The surface this nanobody covers on its target, a YokE-like PH domain-containing protein from Lachnospiraceae, combines a helix bearing both polar and hydrophobic side chains, a neighbouring strand, and nearby loops.

Target sequence: MLTYEKVFNLSTDKKRNLVNTALANGIGSTYLETFMSEAKSTSTINFPKLKAVITNNYYCYYGSFKKAICIVPIADIVNVYSSNMFFNKYDYEQKGIVVETREGTKLYTARVSRNYKKDDYNEALNILIKRCLFNEGNLIA

Starting nanobody: QVQLVESGGGLVQAGGSLRLSCAASGSISSTSIMGWYRQAPGKQRELVAAILSDGEAVYADSVKGRFTLSRDNAKNTVYLQMNSLKPEDTAVYYCNVRGRRMYWGQGTQVTVSS

Here is the predicted structure of the unmutated complex.
């Protein structure tokens, strides 16, 4: 399982290759340096069971459809919700945190079983929702 | 399909209070966010308050300490208690339900006179 500490420990060529491969399969590799700098902050929140990290300006998650690391600027997020519908199809076994971007892309993150009961799922969901709502409150006329 | 009906707006003197309510008809998800936005003439619509799925409410800085948002899940209704109203709170207030889809009410006018 990819975690913040395992994913971004770039001390060896083998670890660097694994991270680079996962970033190439994902999105947002251009944000890697800034994300890693922010991820050292005490305000960063790791969600290892959700394979996700939230920093001041980024949402980073591991995609389970591919071995992929995705880094999304929170400023690009326009909607966040929990859903059991992925790619316009109902999933009877799983739910996830859906992130919609400014370009209209839906990203399916933090996938867990439909009856997942740990508090970390709702905590991550609510943090992202609050960040999305505060983005809206800063709109200029 | 969800329809939102706002009520409780009106004219009030500065320093006064109003209580807005918004009832959602139809089925909404237990993870849906309910809240209020407002739009003053010549300004963009802005977030006032929202109540998250765990019952936590968030507020714009301009209304913190004066406004209180609460939710009655049995009635699918949110209430915005607005105290210590100021002329700059004058706006059309819109109820919002946010989830996979976003739903908006038609708005209720709040006017605060000096």
């Amino acid at each position: 399982m990819l975690t913040y500490e395992k994913v971004f420990n770039l001390s060896t060529d083998k670890k660097r290759n694994l991270v680079n491969t996962a970033l190439a399969n994902g999105i947002g590799s251009t944000y890697l340096e800034t994300f890693m700098s922010e991820a050292k902050s005490t305000s960063t929140i790791n969600f290892p069971k959700l394979k996700a990290v939230i920093t001041n300006n980024y949402y980073c998650y591991y995609g389970s459809f591919k071995k992929a690391i995705c880094i999304v600027p929170i400023a690009d997020i326009v909607n966040v919700y929990s859903s059991n519908m992925f790619f316009n199809k109902y999933d009877y076994e799983q739910k996830g945190i859906v992130v919609e971007t400014r370009e209209g892309t839906k990203l399916y993150t933090a996938r867990v079983s439909r009856n997942y009961k740990k508090d970390d799922y709702n905590e991550a969901l609510n943090i992202l929702i609050k960040r999305c709502l505060f983005n809206e409150g800063n709109l200029i006329a | 399909q969800v329809q939102l009906v706002e009520s409780g707006g009106g004219l009030v003197q500065a320093g006064g209070s109003l209580r807005l309510s918004c009832a959602a008809s139809g089925s909404i998800s237990s993870t849906s966010i309910m809240g209020w936005y407002r739009q003053a003439p010549g300004k963009q619509r802005e977030l006032v308050a929202a109540i998250l799925s765990d019952g936590e409410a968030v507020y714009a800085d301009s209304v913190k300490g004066r406004f209180t948002l609460s939710r009655d899940n049995a009635k699918n209704t949110v209430y915005l208690q607005m105290n210590s109203l100021k002329p700059e709170d004058t706006a059309v207030y819109y109820c919002n339900v946010r989830g996979r889809r976003m739903y908006w009410g038609q708005g209720t006018q709040v006017t605060v006179s000096s």

Residues are numbered sequentially along each chain, not by an antibody scheme. The binder's CDR2 loop lies against target helix residues N126 and K130, CDR1 reaches I129 and S82, and CDR3 follows the strand from V78 to Y81. All structures and binding effects described here are computed, and none is measured. Each variant is made from, and compared with, the best design so far, called the template.

## G99E

Binder G99, in CDR3, hydrogen-bonds through its backbone to target N79. What does G99E do?

The replacement is predicted to be damaging. E99 only grazes target N79 and Y81, the hydrogen bond disappears, and binder R98 stops packing against target L133. A long, charged side chain probably unsettles the loop's fit along the strand.

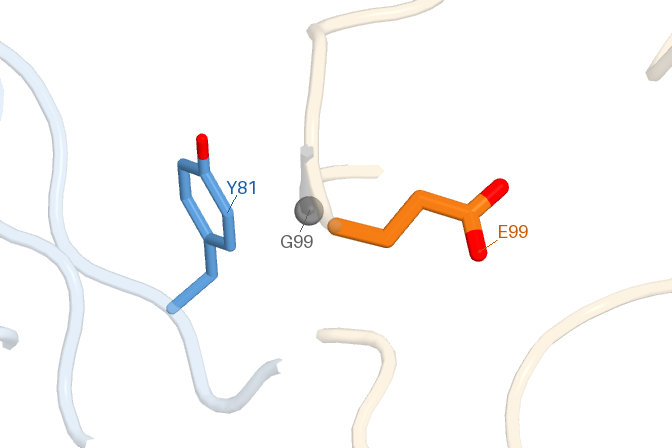
G99E beside target Y81, with the old side chain gray, the new one orange and target residues blue. Here and below, any dashes link polar atoms that lie close in one sampled model; some don't hold up in repeat predictions, and the text doesn't count them.

## R98K

In CDR3, binder R98 bonds to the backbone of target V78, rests on L133 and forms a salt bridge with E136. How does R98K, which keeps the charge, compare?

This variant is less likely to bind, by the model. The pose shifts: K98 hydrogen-bonds to target N79 and the V80 backbone, while binder G99 loses its bond to N79. Charge alone apparently cannot stand in for arginine's broad, flat tip.

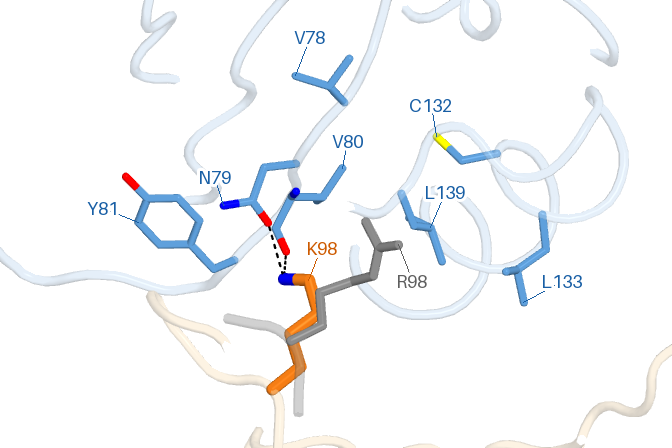
R98K with target V78 to Y81, C132, L133 and L139.

## D54S

Binder D54, in CDR2, hydrogen-bonds to target N126. What follows from the smaller, uncharged side chain of D54S?

It is predicted to be severely damaging, and the starting design remains the template. No reliable pose emerges, so there are no new contacts to explain the loss.

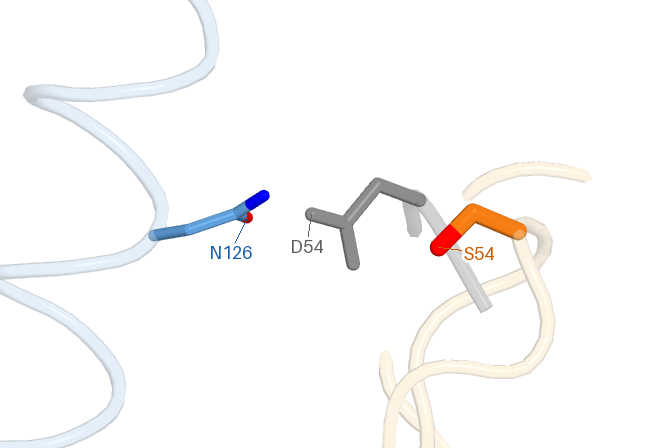
D54S laid onto the template's pose, beside target N126.

## I33L

Binder I33, in CDR1, sits against target I129. What happens when I33L moves the side chain's branch point?

By the model, the variant is less likely to bind. L33 touches both target I129 and L133, so added contact need not help. Leucine's shape may fit less comfortably against the helix.

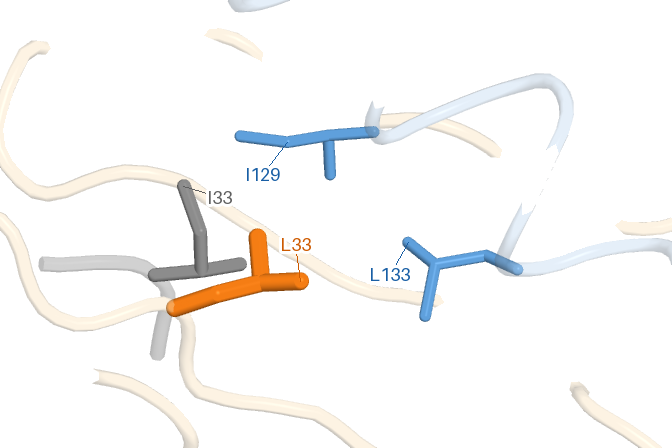
I33L with target I129 and L133.

## L52E

CDR2 residue L52 lies against target N126 and K130. How does the binder fare with L52E?

The variant is far less likely to bind, by the model, and cannot be placed with confidence. Although glutamate could in principle pair with K130, this position probably needs a nonpolar group against the lysine's hydrocarbon stem.

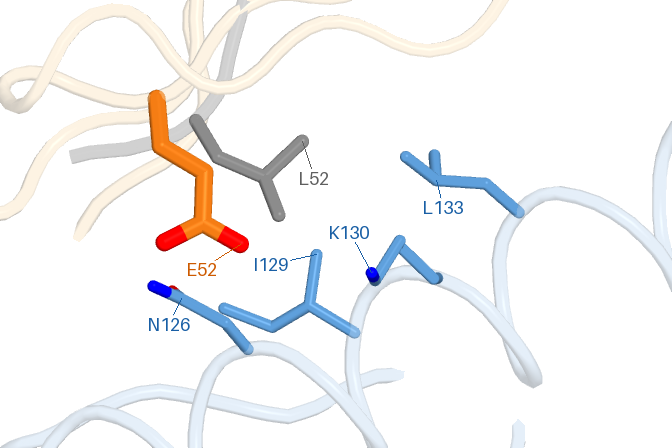
L52E laid onto the template's pose, with target N126, I129, K130 and L133.

## R100E

Binder R100, in CDR3, leans on target Y81. What comes of reversing its charge with R100E?

The reversal is predicted to be tolerated, with no clear gain, and the template keeps arginine. E100 still meets target Y81, reaches M85 and hydrogen-bonds to S83. The sign of the charge seems to matter little here.

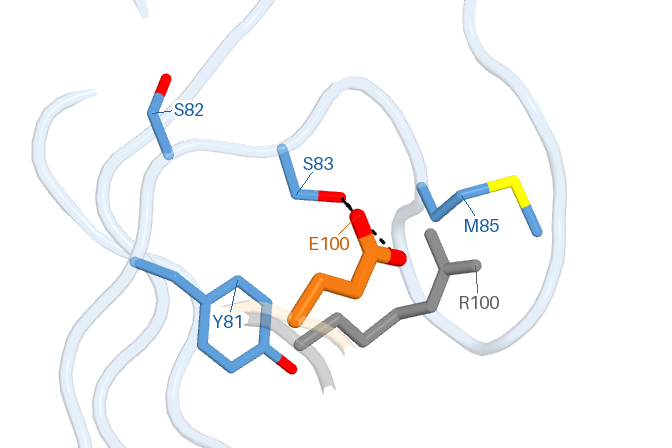
R100E with target Y81, S82, S83 and M85.

## E56W

In CDR2, binder E56 lies along target K130 and forms a salt bridge with it. What is the effect of E56W?

Tryptophan is predicted to be damaging, and the variant's pose is uncertain. An aromatic ring can lie against lysine, but it probably cannot make up for the lost charge pairing.

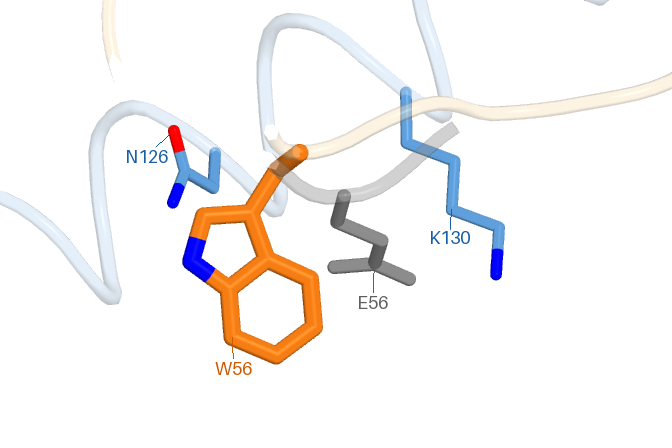
E56W with target N126 and K130.

## D54I

Binder D54 offers target N126 a hydrogen-bond partner. What if D54I puts a hydrophobic side chain there?

The variant is about as likely to bind as the template, by the model, and is not carried forward. I54 rests against N126, suggesting that packing can substitute for the hydrogen bond and that the negative charge is dispensable.

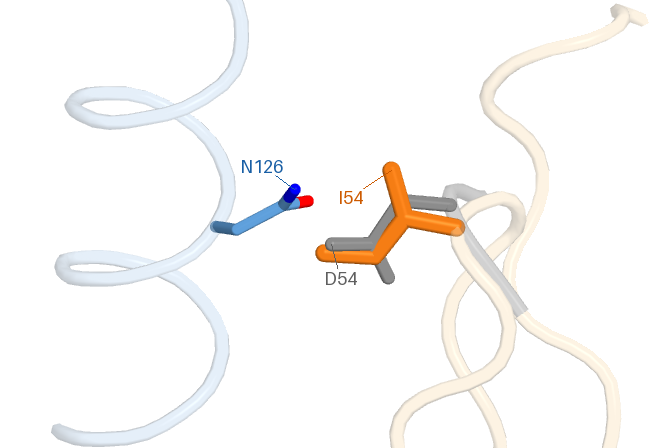
D54I beside target N126.

## A50G

Binder A50, in CDR2, only brushes target L133. Does removing its methyl group with A50G matter?

The replacement is predicted to be tolerated, and the template stays unchanged. G50 has similarly faint contact with L133, so the methyl group seems to contribute little in this design.

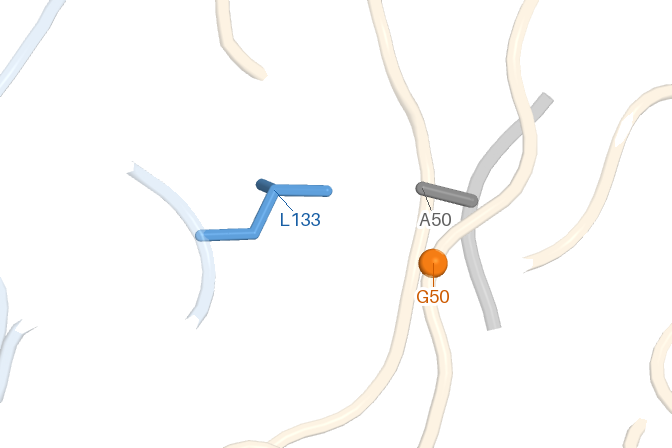
A50G beside target L133.

## I33A

Binder I33 presses a branched side chain against target I129. Where does trimming it with I33A lead?

This replacement is predicted to be advantageous, and the variant becomes the template. A33 hardly reaches I129, while binder L52 now packs against that residue. Since leucine does worse than isoleucine and alanine does better, less bulk may let the binder settle more comfortably on the helix.

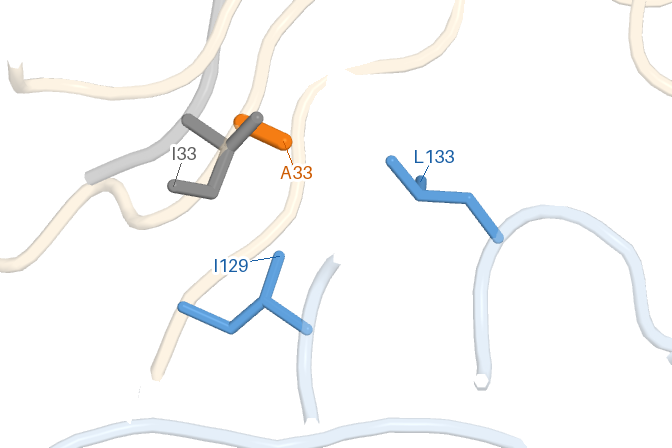
I33A with target I129 and L133.

## L52F

Binder L52 now nestles among target N126, I129 and K130. How does the aromatic ring of L52F suit that site?

Phenylalanine is predicted to be severely damaging, with no dependable pose. Hydrophobic character alone appears insufficient, and the ring may be too large or too flat for the space.

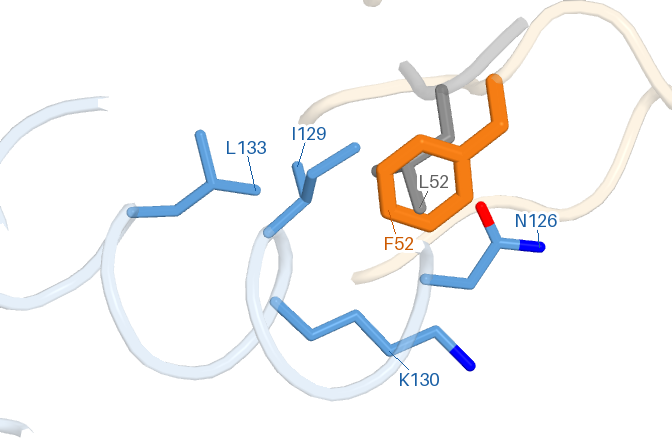
L52F with target N126, I129, K130 and L133.

## L52P

What about L52P, which puts proline where the binder's leucine meets target N126, I129 and K130?

By the model, this variant is much less likely to bind, so leucine stays. Its placement on the target is unresolved. Proline has less reach and restricts the backbone, either of which could spoil the fit of CDR2.

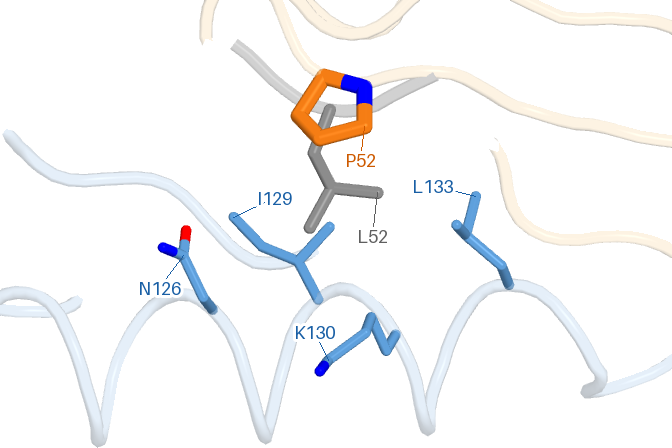
L52P laid onto the template's pose, with target N126, I129, K130 and L133.

## M102V

Binder M102, in CDR3, contacts target N79 and L139. What does the shorter side chain of M102V bring?

The variant is more likely to bind, by the model, and M102V joins I33A in the template. V102 keeps the N79 contact but gives up L139, so the contacts do not explain the gain. A compact, branched side chain may steady the loop better than flexible methionine.

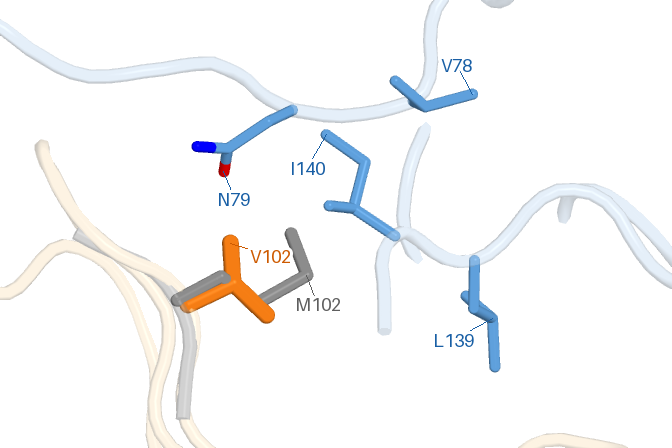
M102V with target V78, N79, L139 and I140.

## G99A

Binder G99 still makes its backbone hydrogen bond to target N79. What happens when G99A adds a methyl group?

Alanine is predicted to be tolerated, though the template retains glycine. A99 preserves the bond. Set beside G99E, this suggests that the position accepts a small side chain that leaves the backbone in place.

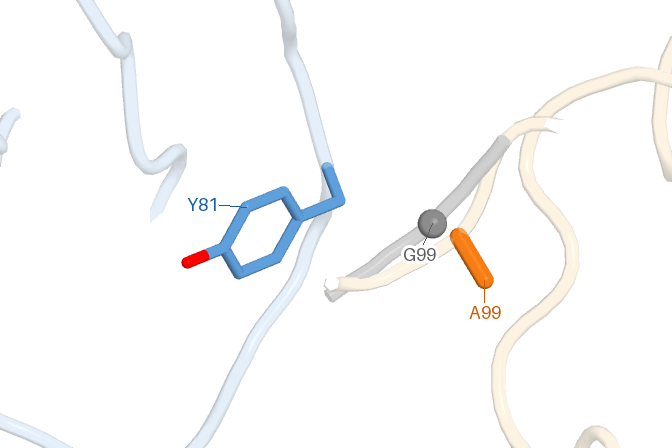
G99A beside target Y81.

## R98S

In the current template, binder R98 bonds to the target's V78 backbone and lies against L133. How does R98S turn out?

The replacement is predicted to be highly damaging. S98 makes no lasting contact with the target, and binder A33 loses the contact it has with L133 in this template. Serine is probably too short to span strand and helix as arginine does.

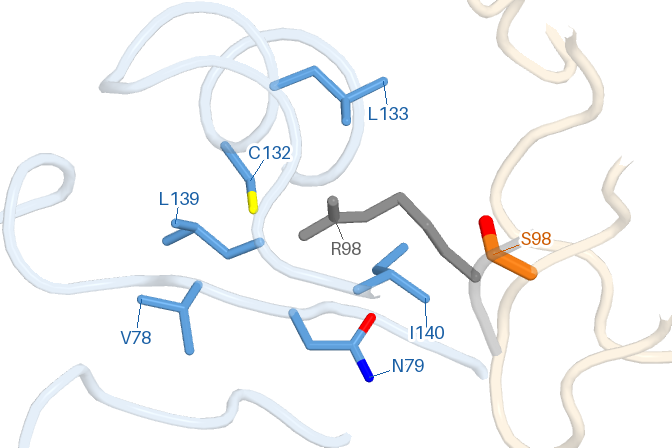
R98S with target V78, N79, C132, L133, L139 and I140.

## E56Y

Binder E56 continues to meet target K130 through both packing and a salt bridge. What does E56Y change?

With tyrosine, the nanobody is far less likely to bind, by the model. Y56 merely skims K130, and binder L52 also loses its packing there. Together with E56W, this suggests that the charge pair helps hold the lysine against CDR2, although aromatic bulk could also be at fault.

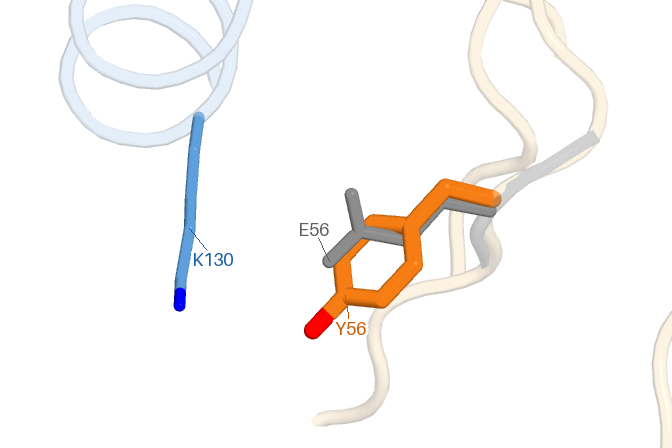
E56Y beside target K130.

## D54S with A33 and V102

Binder D54 still hydrogen-bonds to target N126. How does D54S fare on a template carrying I33A and M102V?

Here it is predicted to be tolerated, without displacing the template. S54 keeps the hydrogen bond to N126. The contrast with its large predicted cost in the starting design suggests that context matters, but the contacts do not show why, and neither intervening replacement can be singled out.

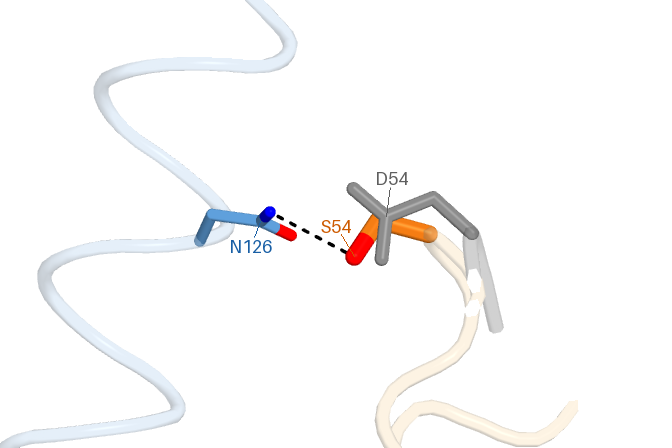
D54S beside target N126.

## The resulting design

The best design overall carries I33A and M102V and is far more likely to bind than the starting nanobody, by the model. Its predicted interface is of moderate confidence.

Final nanobody: QVQLVESGGGLVQAGGSLRLSCAASGSISSTSAMGWYRQAPGKQRELVAAILSDGEAVYADSVKGRFTLSRDNAKNTVYLQMNSLKPEDTAVYYCNVRGRRVYWGQGTQVTVSS

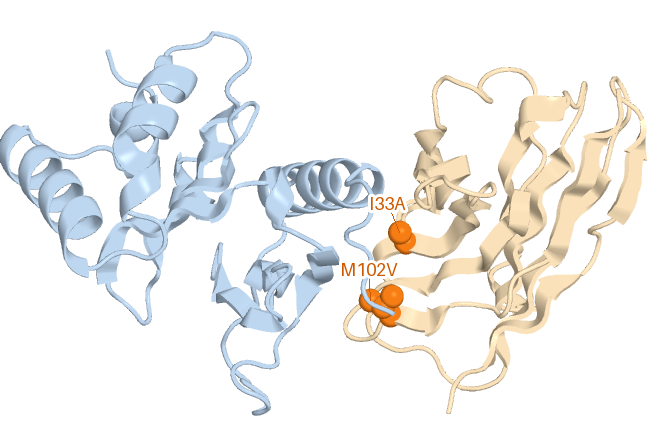
The whole final complex, with the target pale blue, the binder pale orange and binder side chains A33 and V102 as orange spheres.

## What does this target want from a binder?

Along the target helix, the predictions favor leucine at binder position 52, fitted among N126, I129 and K130, and glutamate at 56, paired with K130. They disfavor glutamate, phenylalanine or proline at 52 and large aromatics at 56. At binder position 33, small alanine is preferred to isoleucine or leucine.

Along the target strand, they favor arginine at binder position 98, linking the V78 backbone to L133 on the helix, a role that neither lysine nor serine fills. Position 99 suits glycine or alanine, which keep the backbone bond to target N79, whereas glutamate is best avoided. At 102, valine is preferred to methionine.

Binder positions 50 and 100 look more permissive, on the evidence of one replacement each. Position 54 can do without its charge, though serine is tolerated only in the later template. Binder framework residues Y37, R45, L47 and W104 cover the target's hydrophobic L133, F134, L139 and A141 in the final model, but no variant tests their contribution.